Engineer: The target is a DUF493 domain-containing protein from Thermodesulfobacteriota, possibly just one domain of it. The site is a face of beta strands, with neighboring loops and part of a helix.

The target sequence is: MEKIPMQNNSCKPKIDYPCVWQYTVIGMDRQAVRAAVLEHVGDVEISLSDSMVSSGGRYISMKLELTVYSDYQRLRLYEVLAGHPDIKVVL

The starting binder, a nanobody, is: EVQLVESGGGLVQPGGSLTLSCAASGFTVSDAVMAWYRQAPGKKRELVAFIMDDGDTGYMDSVKGRFTISRDNAKNSVYLQMNSLRAEDTAVYYCAAYVAATFRLSWGQGTLVTVSS

The predicted pose of the binder on its target:
Amino acid sequence: MEKIPMQNNSCKPKIDYPCVWQYTVIGMDRQAVRAAVLEHVGDVEISLSDSMVSSGGRYISMKLELTVYSDYQRLRLYEVLAGHPDIKVVL
Amino acid sequence: EVQLVESGGGLVQPGGSLTLSCAASGFTVSDAVMAWYRQAPGKKRELVAFIMDDGDTGYMDSVKGRFTISRDNAKNSVYLQMNSLRAEDTAVYYCAAYVAATFRLSWGQGTLVTVSS
Repeated sequence: MEKIPMQNNSCKPKIDYPCVWQYTVIGMDRQAVRAAVLEHVGDVEISLSDSMVSSGGRYISMKLELTVYSDYQRLRLYEVLAGHPDIKVVL
Repeated sequence: EVQLVESGGGLVQPGGSLTLSCAASGFTVSDAVMAWYRQAPGKKRELVAFIMDDGDTGYMDSVKGRFTISRDNAKNSVYLQMNSLRAEDTAVYYCAAYVAATFRLSWGQGTLVTVSS
């Protein structure tokens, strides 16, 4: 379970499911990023909105929010999005 | 072991400036995507700025023109220059790092910025 972000303190807050979780998804093509997200969330109700454009114009970000029900779902979605060829970074 | 240590927070008056620093160890900052987040009391954590491994940067709309993210590869550090500070900028600021080789998002413990007259 080493894909959860770790901080320098010795305590990690327990996530109380279900909860609304937010991902920031960064890529180079807004339509491609949107399609990649929709491919992996299926028919789940989500909020997917435009966020930032980088100063050099090379990157865009989108904000994805959805209700997650478990560590497995949350971390699995993180992994599939981060591994997608049209997605550079998931924050 | 990846570690991120933020510093530079404090009490400042509206219109003032602060420079936040994030010292990184366990990875090279130029191989990562570095970001600053902030969280005000009672609010959700929000992405403030990012710097991609190729040096391109992004900012939330409310800080554009006032905040600048940068990195110093020799010091393995990332900075957030914050100018023209406003009361709504009061928050705990967190440095975050995404290291693609490990698919790991790491966070520092945060540094408090209070903007108050």

How does it sit on that site?

Analyst: Its CDR2 meets the strands and the target loop from S54 to R58, while CDR3 lies by target Y78, A82, V89 and L91. CDR1 and framework residues also make contact. Numbering is sequential along each chain, with no antibody scheme. All structures and changes in binding here come from computation, not measurement.

Engineer: What does Y59L do in the binder's CDR2?

Analyst: The tyrosine only grazes target M52 and S55. The substitution is predicted to be neutral, so the starting design stays. Leucine still brushes target M52, and the ring probably contributes little.

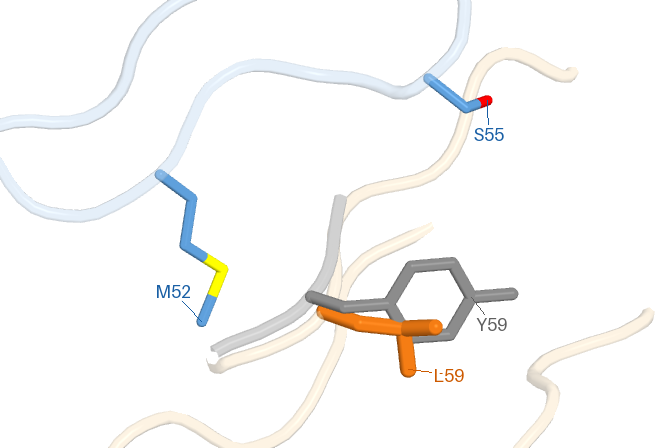
Y59L beside target M52 and S55, with the old side chain gray, the new one orange and target residues blue. Here and below, any dashes link polar atoms that lie close in one sampled model; the text goes by what most predictions agree on, which may be fewer bonds.

Engineer: And M52N, also in CDR2?

Analyst: Binder M52 rests against target I26, Y59 and K88. This mutant is predicted to impair binding severely and is dropped. Asparagine keeps the latter two contacts but loses target I26, and a new salt bridge from binder D53 to target K88 does not compensate. A short, polar amide is probably a poor partner for this largely nonpolar patch.

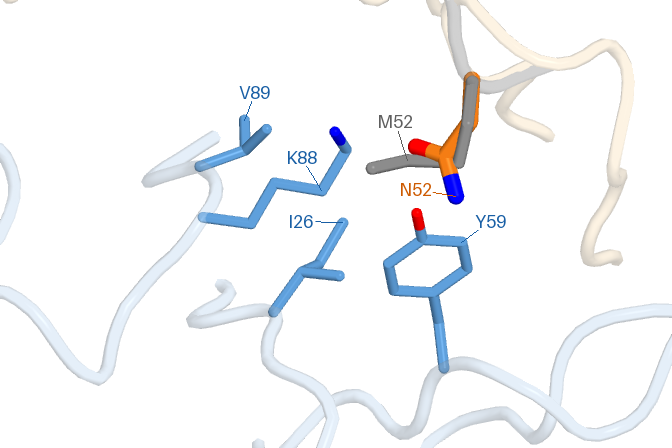
M52N with target I26, Y59, K88 and V89.

Engineer: What about F103R in CDR3?

Analyst: The phenylalanine lies against target A82, and its backbone hydrogen-bonds to target Y78. Arginine is predicted to be beneficial, and this becomes the best design so far. Both contacts persist, so they do not explain the gain. A polar side chain may simply suit this spot by the helix better.

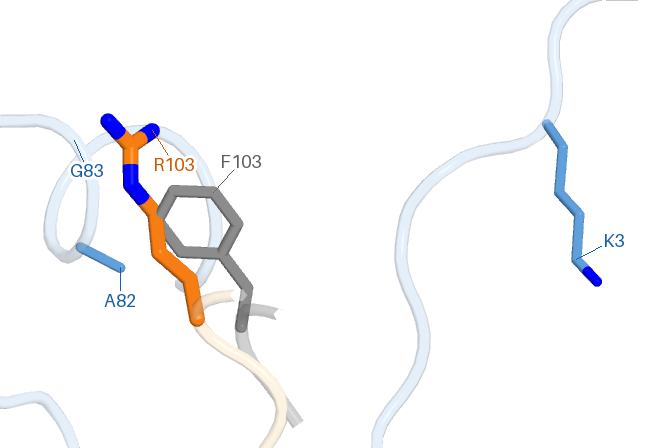
F103R with target K3, A82 and G83.

Engineer: How does R103H compare with that?

Analyst: Arginine has the backbone bond to target Y78 and the contact with A82. The modelled interface is about as good with histidine, and R103 stays. Histidine keeps both and adds a hydrogen bond to the backbone of target A82, suggesting that more than one polar residue fits here.

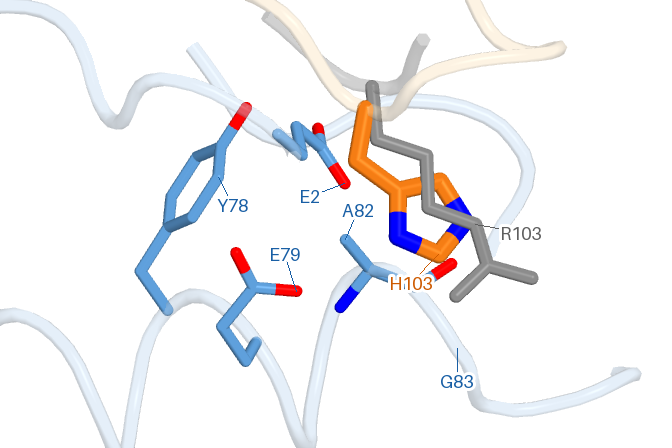
R103H with target Y78, E79, A82 and G83.

Engineer: What happens with V33I/L105F?

Analyst: Binder V33 in CDR1 touches target V89, and L105 in CDR3 touches target L91. The pair is disfavored by the calculation and is not kept. Both new residues retain those partners, but binder Y37 loses its hydrogen bond to target T24, and binder M52 and R103 lose contact with target V89 and A82, respectively. Extra bulk may shift the binder, though neither substitution can be blamed alone.

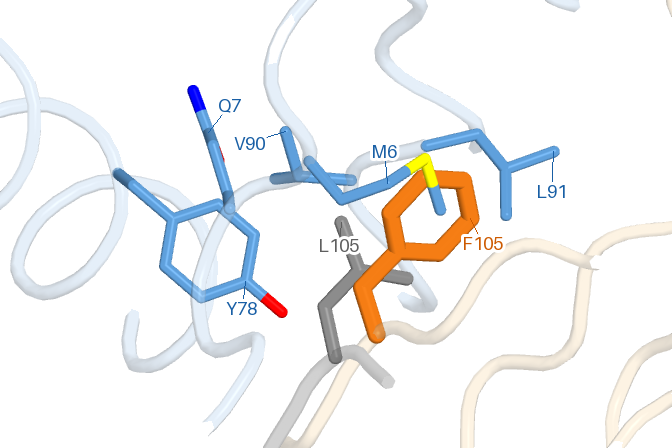
L105F with target Q7, Y78, V90 and L91.

Engineer: And D56E in CDR2?

Analyst: The aspartate hydrogen-bonds to target S54 and the backbone of S55, G56 and R58, lies against target Y59, and forms a salt bridge with R58. Glutamate is expected neither to help nor to hurt, so D56 remains. The salt bridge and the bond to target S55 go, as does a bond from binder T57 to that serine. The longer acid keeps the other loop bonds, which may be enough.

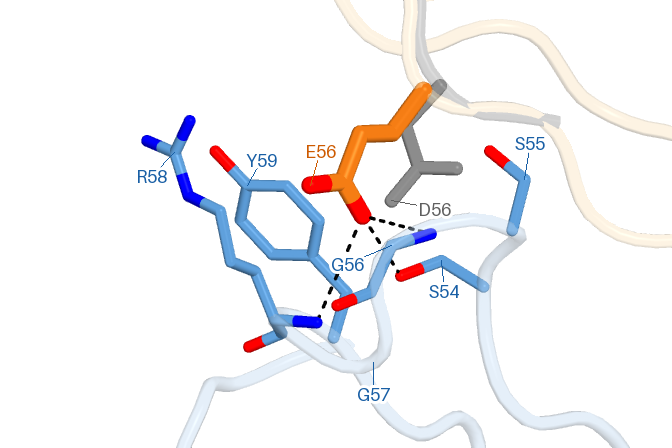
D56E along the target stretch from S54 to Y59.

Engineer: What comes of R103G/L105I?

Analyst: In CDR3, R103 contacts target Y78 and A82, while L105 meets target L91. The modelled interface deteriorates, and the pair is set aside. Glycine keeps the backbone bond but loses target A82, isoleucine touches target Y78 and L91, and binder M52 leaves target V89. Losing a side chain and loosening the loop could be the cost, but the branched isoleucine may contribute too.

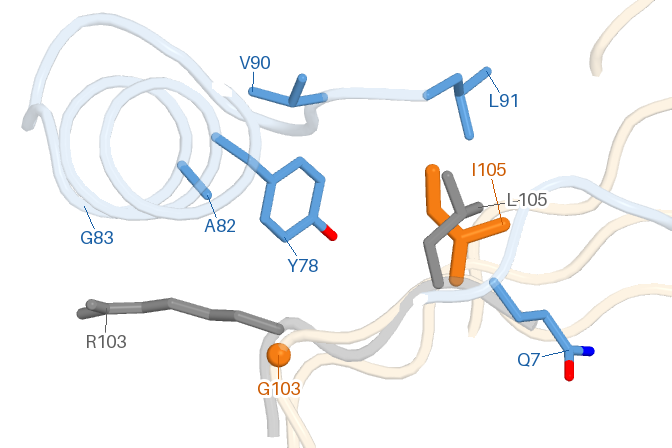
R103G/L105I with target Y78, A82, V90 and L91.

Engineer: How does F50W fare?

Analyst: This CDR2 phenylalanine sits against target I26, M52 and S54. Tryptophan is predicted to be deleterious, so F50 stays. The larger ring keeps those partners and reaches target L91, yet binder Y37 loses its hydrogen bond to target T24. Making room for the ring may disturb the neighboring fit, despite the added contacts.

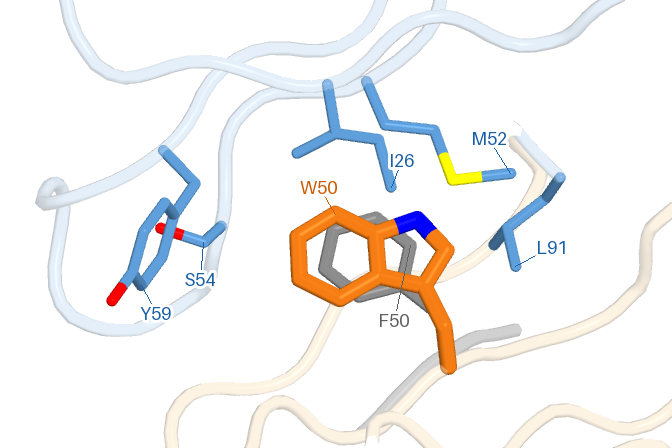
F50W with target I26, M52, S54 and L91.

Engineer: What about Y98S in CDR3?

Analyst: The tyrosine covers target V89 and V90. The calculation shows no real preference, and serine is not adopted. It only skims that strand, and binder R103 loses its backbone bond to target Y78. Meanwhile binder V33 gains target L91, and binder M52 and D53 engage target K88, which may offset the losses.

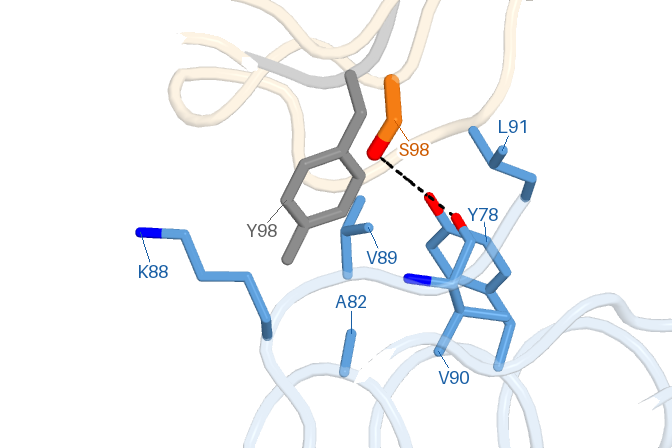
Y98S with target Y78, V89, V90 and L91.

Engineer: And G58A/Y98T?

Analyst: G58 in CDR2 scarcely reaches target M52 and S54, while binder Y98 lies over target V89 and V90. Together the substitutions are predicted to improve binding, and both join R103 in the best design so far. Alanine settles against target M52 and S54, and threonine against target V89 and L91. Nearby contacts rearrange, with binder F50 trading target S54 for S61. The added methyl may fill a gap and threonine may fit the strand well, but their effects are not separated.

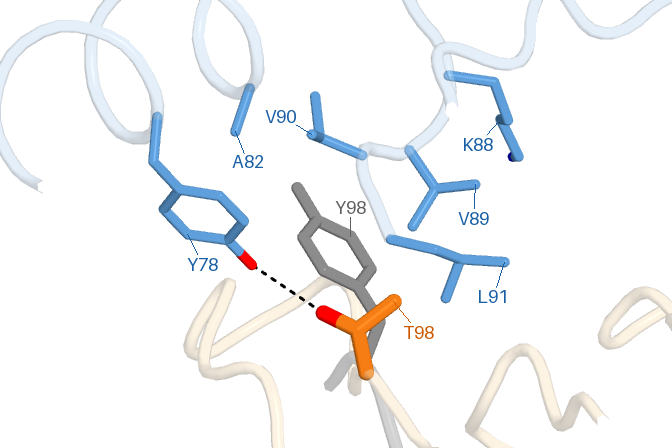
Y98T with target Y78, V89, V90 and L91.

Engineer: What does L105A do on that background?

Analyst: The CDR3 leucine now touches target Y78 and L91. Shortening it is predicted to be neutral, and L105 is retained. Alanine gives up target L91 but stays against Y78 and adds a backbone hydrogen bond to it. A large side chain therefore seems dispensable here.

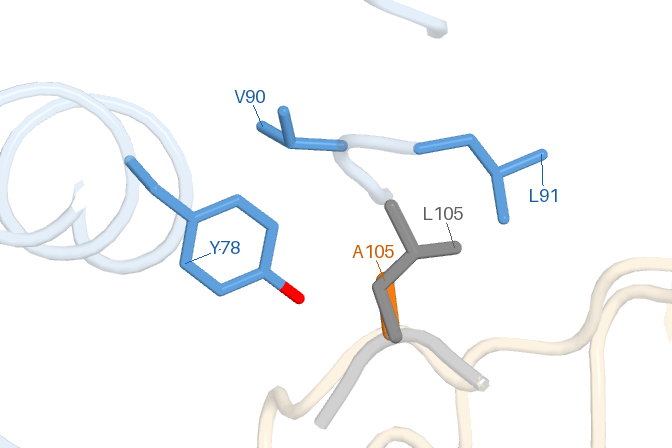
L105A with target Y78, V90 and L91.

Engineer: How about D53Y in CDR2?

Analyst: The aspartate makes only glancing contact with target K88. Predicted binding is essentially unchanged, so D53 stays. Tyrosine merely brushes target V89, suggesting that this position is too peripheral for either side chain to matter much.

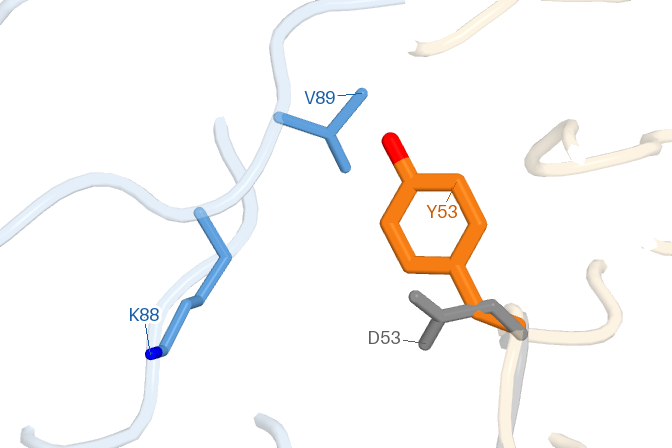
D53Y with target K88 and V89.

Engineer: And M52W next to it?

Analyst: The binder's methionine still lies against target I26, Y59 and K88. Tryptophan is strongly disfavored by the calculation and is discarded. It keeps those partners and adds target V89, but binder V33, F50 and D56 lose their packing against target L91, S61 and G56, respectively. The rigid ring probably displaces its neighbors. Taken with asparagine, this suggests a need for both nonpolar character and a suitable size.

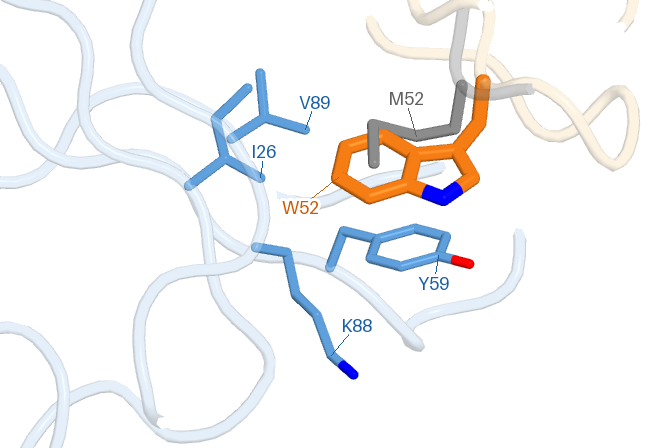
M52W with target I26, Y59, K88 and V89.

Engineer: What is the effect of R103K?

Analyst: The CDR3 arginine still touches target A82 and bonds through its backbone to target Y78. The modelled interface holds steady, and R103 is kept. Like histidine, lysine preserves both contacts and hydrogen-bonds to the backbone of target A82. Nothing unique to arginine appears necessary.

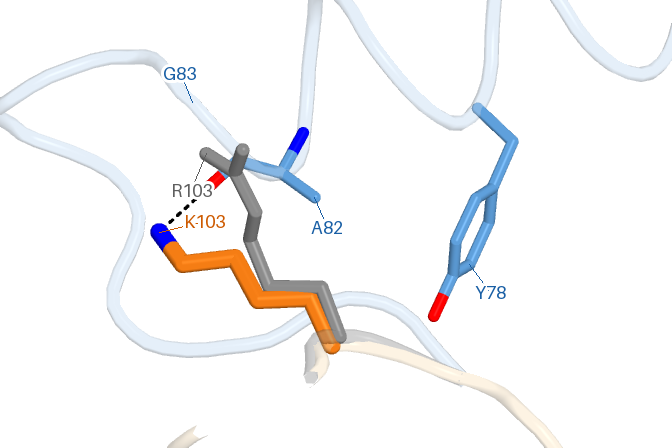
R103K with target Y78, A82 and G83.

Engineer: What about T28A in CDR1?

Analyst: The threonine has no lasting contact with the target. This mutant is predicted to be neutral and is not carried forward. Alanine makes no lasting contact either, presumably because the position lies outside the interface.

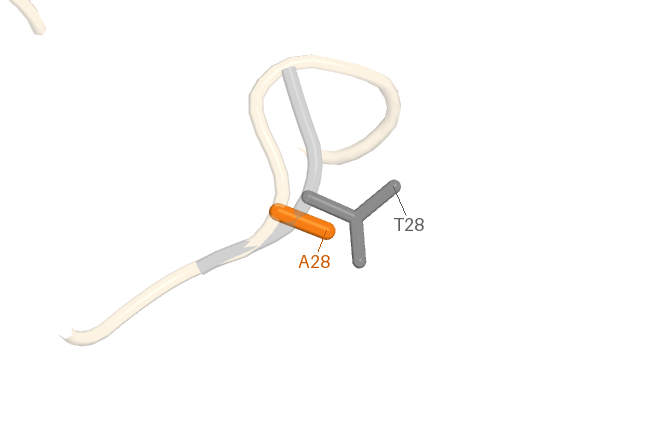
T28A, with no target residue near enough to be drawn.

Engineer: And A100L in CDR3?

Analyst: The alanine has no lasting contact with the target. Leucine is expected to help, and it enters the best design so far. It reaches target V89, so the longer side chain probably buries nonpolar surface that alanine leaves uncovered.

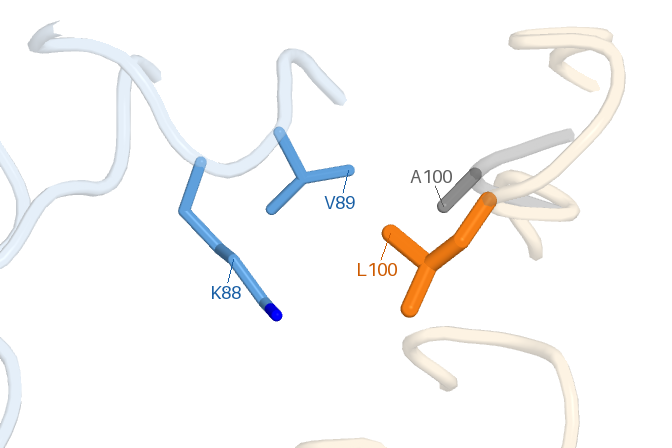
A100L with target K88 and V89.

Engineer: What happens with D54L in CDR2?

Analyst: The aspartate forms a salt bridge with target R58, and both touches and hydrogen-bonds to target Y59. Leucine is predicted to leave binding about the same, so D54 stays. It only grazes target R58, and binder D56 loses its bonds to target S54 and S55. The contacts do not explain why these losses are tolerated.

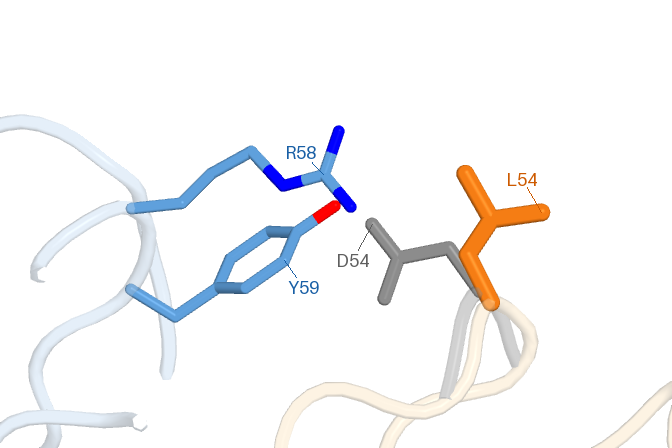
D54L with target R58 and Y59.

Engineer: Which design comes out best overall?

Analyst: The one carrying G58A/Y98T/A100L/F103R. It is predicted to bind far better than the start, and its interface is modelled with confidence.

Its sequence is: EVQLVESGGGLVQPGGSLTLSCAASGFTVSDAVMAWYRQAPGKKRELVAFIMDDGDTAYMDSVKGRFTISRDNAKNSVYLQMNSLRAEDTAVYYCAATVLATRRLSWGQGTLVTVSS

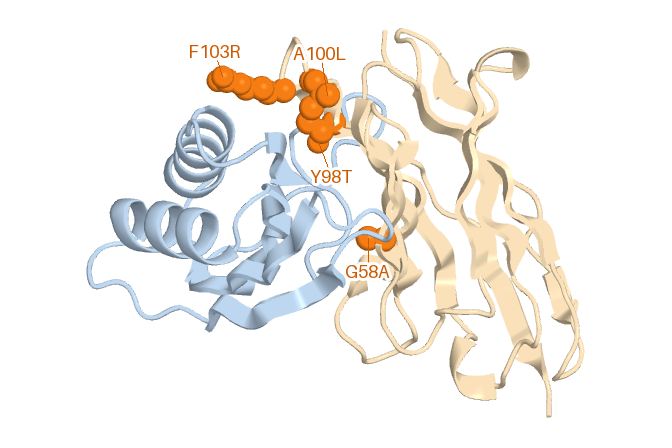
The whole final complex, with the target pale blue, the binder pale orange and side chains that differ from the start as orange spheres.

Engineer: So what does this target want from a binder?

Analyst: The predictions favor closely fitted nonpolar side chains across its strands. Binder M52 is the clearest case, with flexible methionine against target I26, Y59 and K88. Nearby, binder position 50 prefers phenylalanine to tryptophan, and leucine at 100 extends the cover over target V89. The compact binder residues A58 and T98 are favored as a pair.

Around that core, the calculation favors a polar residue at binder 103, by target Y78 and A82, where arginine, lysine and histidine serve about equally. Binder D56 and T57 hydrogen-bond to the target loop around S55, and either acid works at 56. The bond from framework Y37 to target T24 may be worth preserving, since it disappears in two disfavored mutants. Binder positions 28, 53, 54 and 59 tolerate the substitutions tried, and 105 accepts alanine.

The predictions argue most strongly against a short polar residue or a bulky ring at binder 52, and also against F50W, V33I/L105F and R103G/L105I. They favor added bulk where it appears to fill free space without unsettling neighboring contacts.